The starting design was an 88-residue helical minibinder against a DUF930 domain-containing protein from Chelatococcus reniformis.

Target sequence: MIRMAVLAMGVTLLGVAQAAAESHLDHVLKRLEPDSRFNQVCDMAAMAAIGKSEAGLRPDRAMLDAAGPVKRVGDTATGEGAVIRSKGHWYGLSFVCETTPDRMRVRSFDYKLLGEIPQSKWEELGLWR

Starting binder sequence: MDLKEKIEKFEEEYPEEELARTISKLGKDLLEIFDEESEEYLDDVEEGLKYVKEYYENKEIDEKILSKIKYHKNKFYDDLLEYLKRQQ

Predicted complex (target, then binder):
Amino acid sequence: MIRMAVLAMGVTLLGVAQAAAESHLDHVLKRLEPDSRFNQVCDMAAMAAIGKSEAGLRPDRAMLDAAGPVKRVGDTATGEGAVIRSKGHWYGLSFVCETTPDRMRVRSFDYKLLGEIPQSKWEELGLWR
Amino acid sequence: MDLKEKIEKFEEEYPEEELARTISKLGKDLLEIFDEESEEYLDDVEEGLKYVKEYYENKEIDEKILSKIKYHKNKFYDDLLEYLKRQQ
């Protein structure tokens, strides 16, 4: 009687490969201060969400608190003063970002675009071209 | 005094100031990610600390100094973000 053990070997190989594949991104994120880590993963999520949902925007910069404070309760942050940059222009947004407890992953990111920030306001907000 | 020691001493001077804590955390992150000999980033961190110190030591609030602090805070976040984007 020959029993098929091939499937068990395949599962083991996949598990080992996944365990050995810590990304360079994850390695750097673990080294950041937890508040900085939170902001960085949420910034990346903001750029990804806006780039996907807003035709004509190609975000290359994001910050959660440039135009107003961020309120954090547990692993959820909200604010009305986040900014993104696309093609040399800055845009404001309100947002809600929730991360995992270790702040390595974004569970959800929701936003509302508030419009382009006029260049006359950039210096006051610490923005640049 | 090296930049890590300057940040630690700065934190001792302004332990309850939110802006000072924010700049100090970002400075430590930049030092952790970038080589201490990356003079470009380290000069920006030191300049940011100097503006925060000037802000808290002045008896009058100066909006130009505050704008400089906001600029350096935003640039520190951006430096980290650009580095993280390259790690993908």

All structures and binding effects described here were computed, and none was measured. The binder sat on the target through its second and fourth helices. Helix 2 met the target's V28 to S36, with binder K25, D29 and E32 making polar contacts. Helix 4 stretched from the target's E123 to W128, past R61 and Q40, to L25. Each variant was built on the best design so far, called the parent, and compared with it.

Changing L to I at position 80 was predicted to leave binding about the same. Isoleucine rested more fully against the target's L32 and Q40, but binder L81 lost its backbone hydrogen bond to Q40 and its contact with R61. Gain and loss may have cancelled, and the parent stayed.

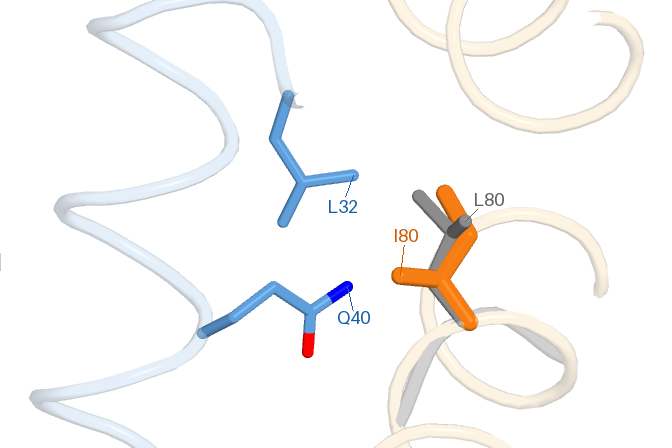
L to I at position 80, with the old side chain in gray, the new one in orange and target residues L32 and Q40 in blue. These views use one predicted model apiece and draw its polar contacts as dashes; the text counts only contacts that most of the models share.

A variant combining D to I at position 29, S to N at 67 and Y to L at 71 was predicted to impair binding severely and was dropped. The binder's D29 had hydrogen-bonded to the target's S36 and E33 backbone, which a hydrocarbon side chain cannot do. The other two positions kept their partners, making position 29 a plausible but unproven cause.

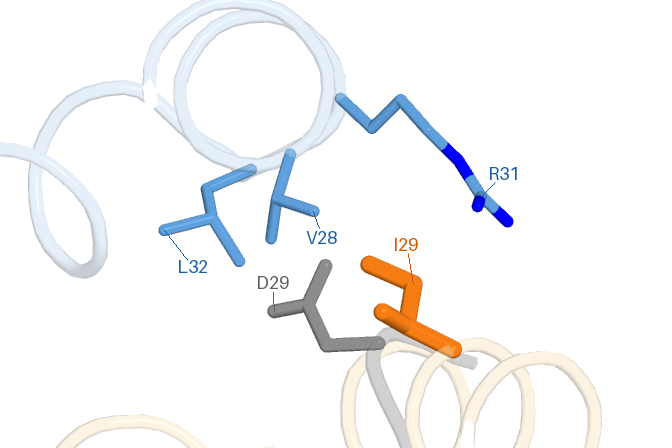
D to I at position 29 near target V28, R31 and L32, with the old binder laid onto the new pose.

Together, D to K at position 29, K to D at 64 and N to Q at 74 were predicted to diminish binding. Binder K29 traded the aspartate's contacts for a hydrogen bond to the target's R31 backbone, D64 brought negative charge near target E123, and Q74 lost touch with target W128. Any of these could have contributed, and none was kept.

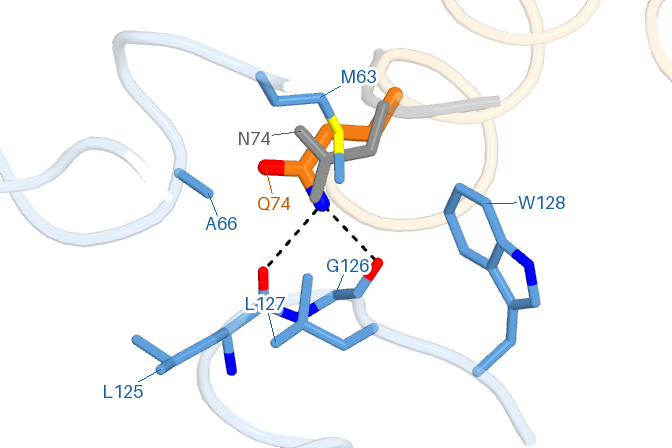
N to Q at position 74, among target M63, L125, G126 and W128.

Changing K to R at position 25, Y to E at 83 and Q to L at 88 was predicted to improve binding. Arginine kept the salt bridge to the target's D35 and added a hydrogen bond to S36, as its broad guanidinium group is suited to do. Positions 83 and 88 loosened their contacts with target V28 and L25. Arginine was thus a likely contributor, though never tested alone, and all three changes entered the parent.

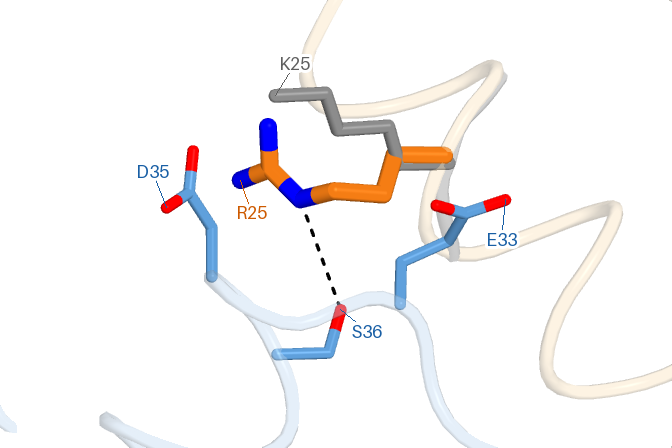
K to R at position 25, beside target E33, D35 and S36.

With L to D at position 80, L to R at 81 and L to V at 84, binding was predicted to diminish sharply. Binder L84 had nestled among the target's L25, V28, L29, Q40 and M44, whereas the shorter valine reached only V28. D80 put a charge beside the target's nonpolar L32. A new salt bridge from binder R81 to target D43 apparently could not compensate, and the variant was discarded.

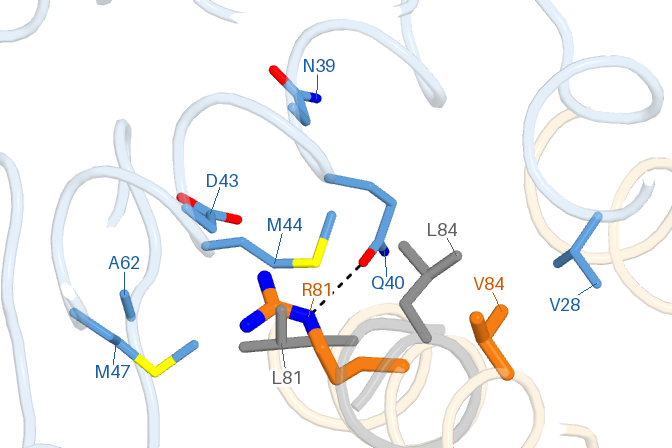
L to R at position 81 and L to V at 84, facing target V28, Q40, D43 and M47.

On its own, L to F at position 80 was predicted to impair binding greatly. The ring still touched the target's L32, but the backbones of binder Y77 and L81 lost their hydrogen bonds to Q40. A bulky ring may have kept helix 4 from seating closely, and leucine remained.

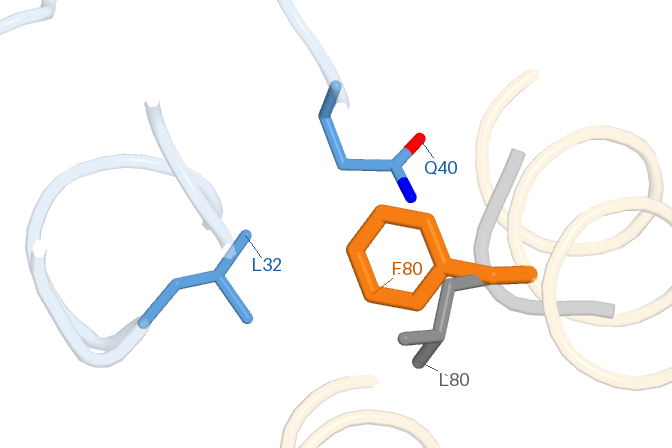
L to F at position 80, next to target L32 and Q40.

A variant carrying R to K at position 25, D to K at 29, Y to L at 77 and D to N at 78 was predicted to diminish binding drastically and was set aside. The parent's residues had engaged the target's D35, S36, N39 and R61, among others. The model could not place the variant reliably, so its contacts offered no explanation.

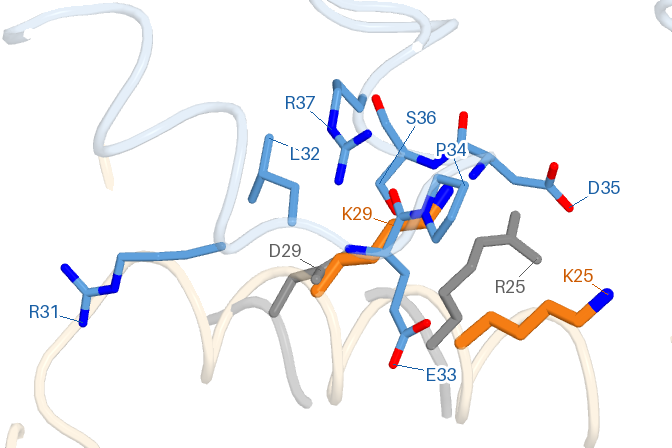
D to K at position 29 and R to K at 25 near target R31 to R37, with the variant laid onto the parent's pose.

D to K at position 29, made alone, was predicted to impair binding severely. The hydrogen bonds to the target's S36 and E33 backbone disappeared, as did the salt bridge from binder E32 to target R31. The site appeared to need a short hydrogen-bond acceptor, which would also fit the earlier isoleucine variant. Aspartate was retained.

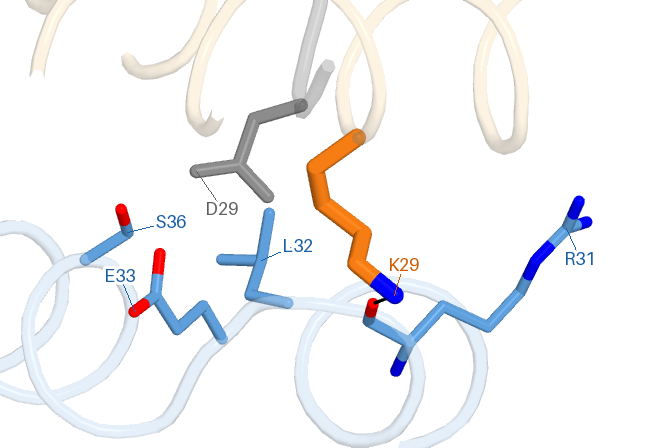
D to K at position 29, beside target R31, L32, E33 and S36.

Combining D to S at position 78, K to R at 85, R to K at 86 and Q to N at 87 was predicted to boost binding. Binder S78 replaced a salt bridge to the target's R61 with a hydrogen bond, and R85 lay against target M47 while keeping its bond to the D60 backbone. K86 only grazed target H24 and N87 withdrew from the interface, while the backbone of binder E83 gained a hydrogen bond to H24. The credit could not be divided, and all four changes were carried forward.

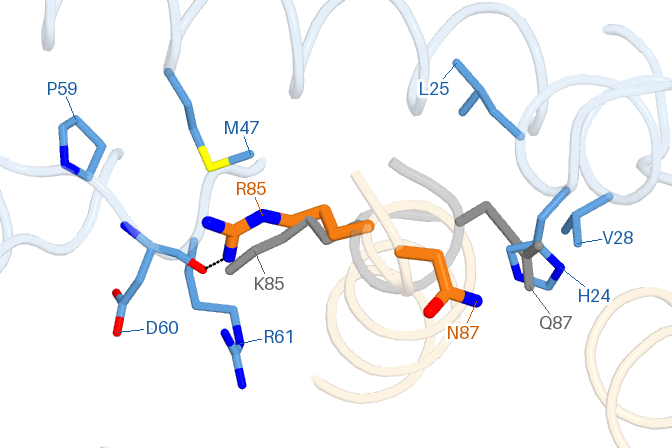
K to R at position 85 and Q to N at 87, with target H24, L25, M47, D60 and R61.

The changes L to I at position 26, E to K at 32, S to Q at 67 and Y to L at 77 were predicted to diminish binding greatly. Binder K32 formed a salt bridge with the target's E33 but gave up the one with R31, while L77 lost target N39 and M63. I26 made no lasting contact, and Q67 exchanged a hydrogen bond to the target's E123 backbone for simple contact. With no single cause evident, the parent stood.

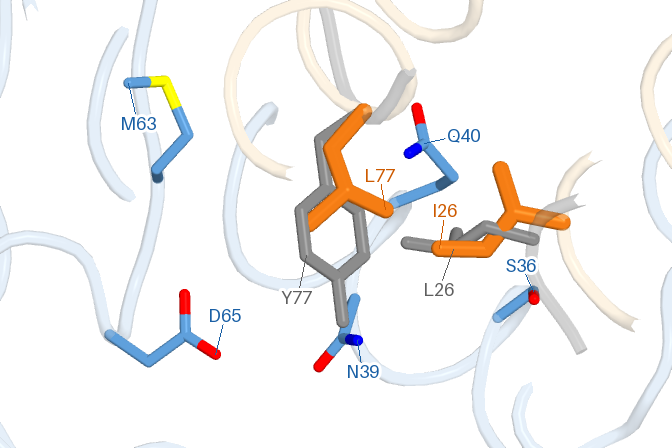
Y to L at position 77 and L to I at 26, near target S36, N39, Q40 and M63.

No real shift in binding was predicted for D to E at the binder's position 43. This helix 3 site made no lasting target contact with either residue, and the charge was conserved. The change was not adopted.

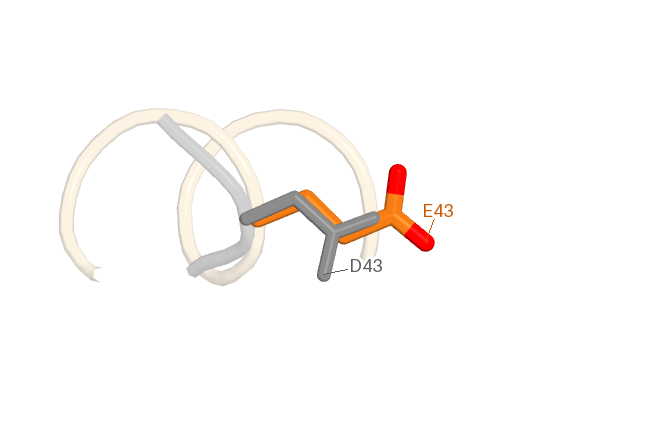
D to E at binder position 43, with no target residue close enough to draw.

Changing D to K at position 29, S to K at 67, K to M at 73 and S to D at 78 was predicted to impair binding heavily. The binder shifted on the target, and K29 now paired with target D43. Binder R25 lost target E33, D35 and S36, K67 made no lasting contact, and M73 could not keep the salt bridge to target D65. D78 regained one with target R61, but new salt bridges did not rescue the variant, which was dropped.

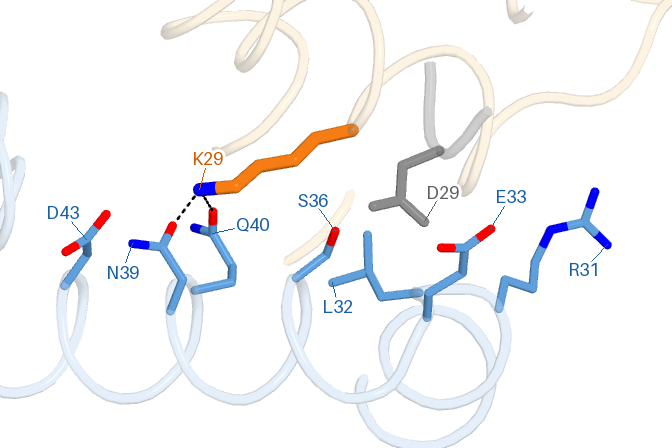
D to K at position 29, with target L32, S36, Q40 and D43.

L to Y at position 80 was predicted to diminish binding. Tyrosine reached the target's V28 as well as L32, but binder I33 lost target V28 and R31, and binder Y77 lost its hydrogen bond to N39. As with phenylalanine, a ring seemed to unsettle its neighbors, so leucine stayed.

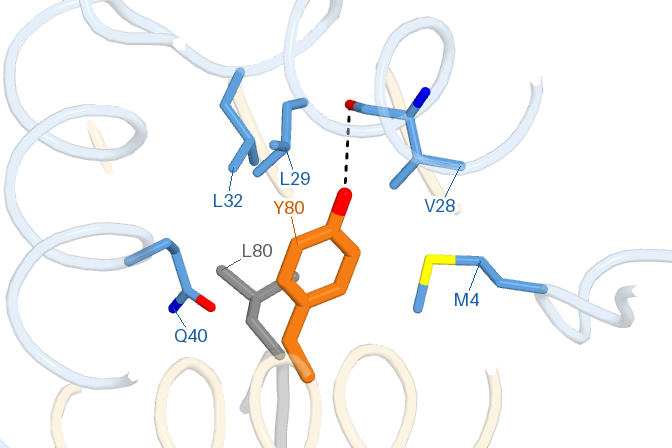
L to Y at position 80, near target V28, L29, L32 and Q40.

Y to E at position 77 was predicted to improve binding and gave the new parent. Glutamate kept the backbone hydrogen bond to the target's Q40 and the contact with M63, but lost N39 and sat near the like-charged D43 and D65. These contacts did not explain the gain.

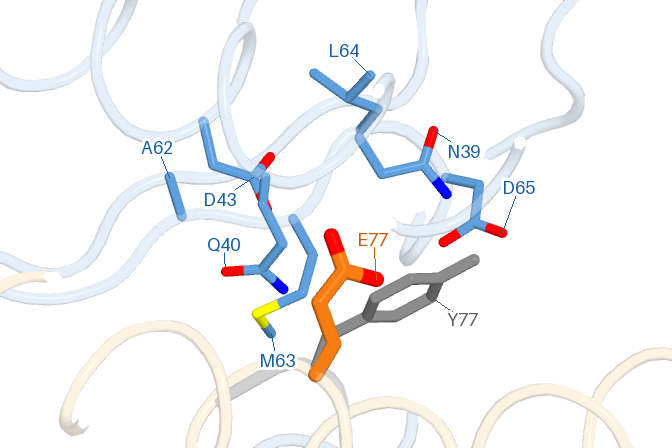
Y to E at position 77, among target N39, Q40, D43, M63 and D65.

A variant with I to L at position 33, E to Y at 77, L to I at 81 and E to T at 82 was predicted to impair binding sharply. Binder L33 kept the same partners, but Y77 and I81 no longer made backbone hydrogen bonds to the target's Q40, and T82 reduced the salt bridge with target R61 to a hydrogen bond. Helix 4 may have sat less snugly, and the changes were discarded.

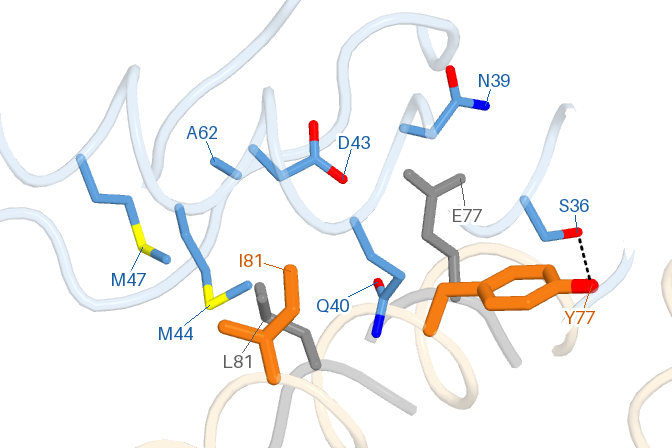
L to I at position 81 and E to Y at 77, facing target Q40, D43, M44 and M47.

S to A at position 67 was predicted to leave binding essentially unchanged. Both small side chains only brushed the target's E123, E124 and G126, suggesting that the hydroxyl added little. Serine was kept.

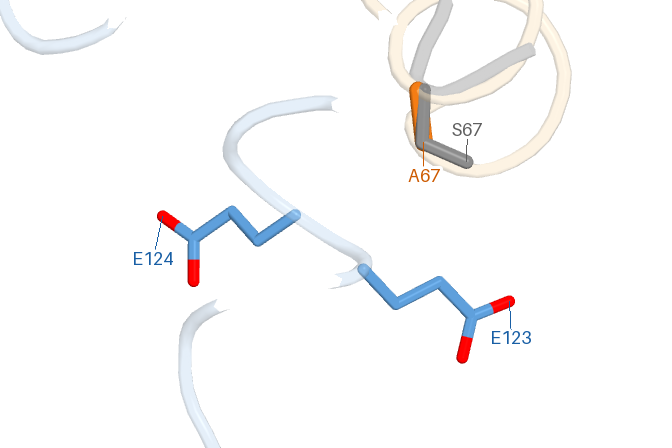
S to A at position 67, near target E123 and E124.

The best design overall was the variant that introduced E77, which also carried R25, S78, E83, R85, K86, N87 and L88. It was predicted to bind far better than the starting design, with a confidently modelled interface.

Final binder sequence: MDLKEKIEKFEEEYPEEELARTISRLGKDLLEIFDEESEEYLDDVEEGLKYVKEYYENKEIDEKILSKIKYHKNKFESDLLEELRKNL

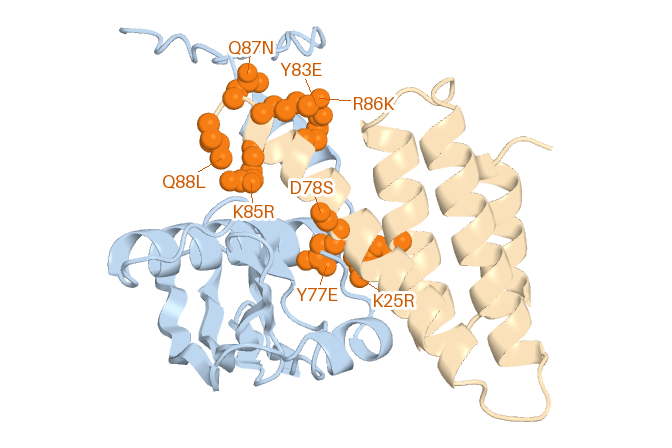
The final complex, with the target pale blue, the binder pale orange and the side chains that differ from the start as orange spheres.

On helix 2, the predictions favored a short acceptor, aspartate, at binder position 29 for the target's S36 and E33 backbone. They also supported R25 beside target D35 and S36, and E32 opposite target R31, although those positions were only tested in combination.

On helix 4, they favored a medium aliphatic residue at 80 against target L32, and glutamate over tyrosine at 77. The best design also kept L81 against target M47, L84 in the largely nonpolar patch around V28, and backbone hydrogen bonds from 77 and 81 to Q40. Binder S78 and E82 engaged target R61, K73 paired with D65, and Y71, N74 and K75 lay against W128.

The clearest things to avoid were lysine at 29 and aromatic rings at 80. Shortening L84 or adding salt bridges at the expense of existing contacts also accompanied weaker predicted binding, while conservative changes at binder positions 43 and 67 made little difference.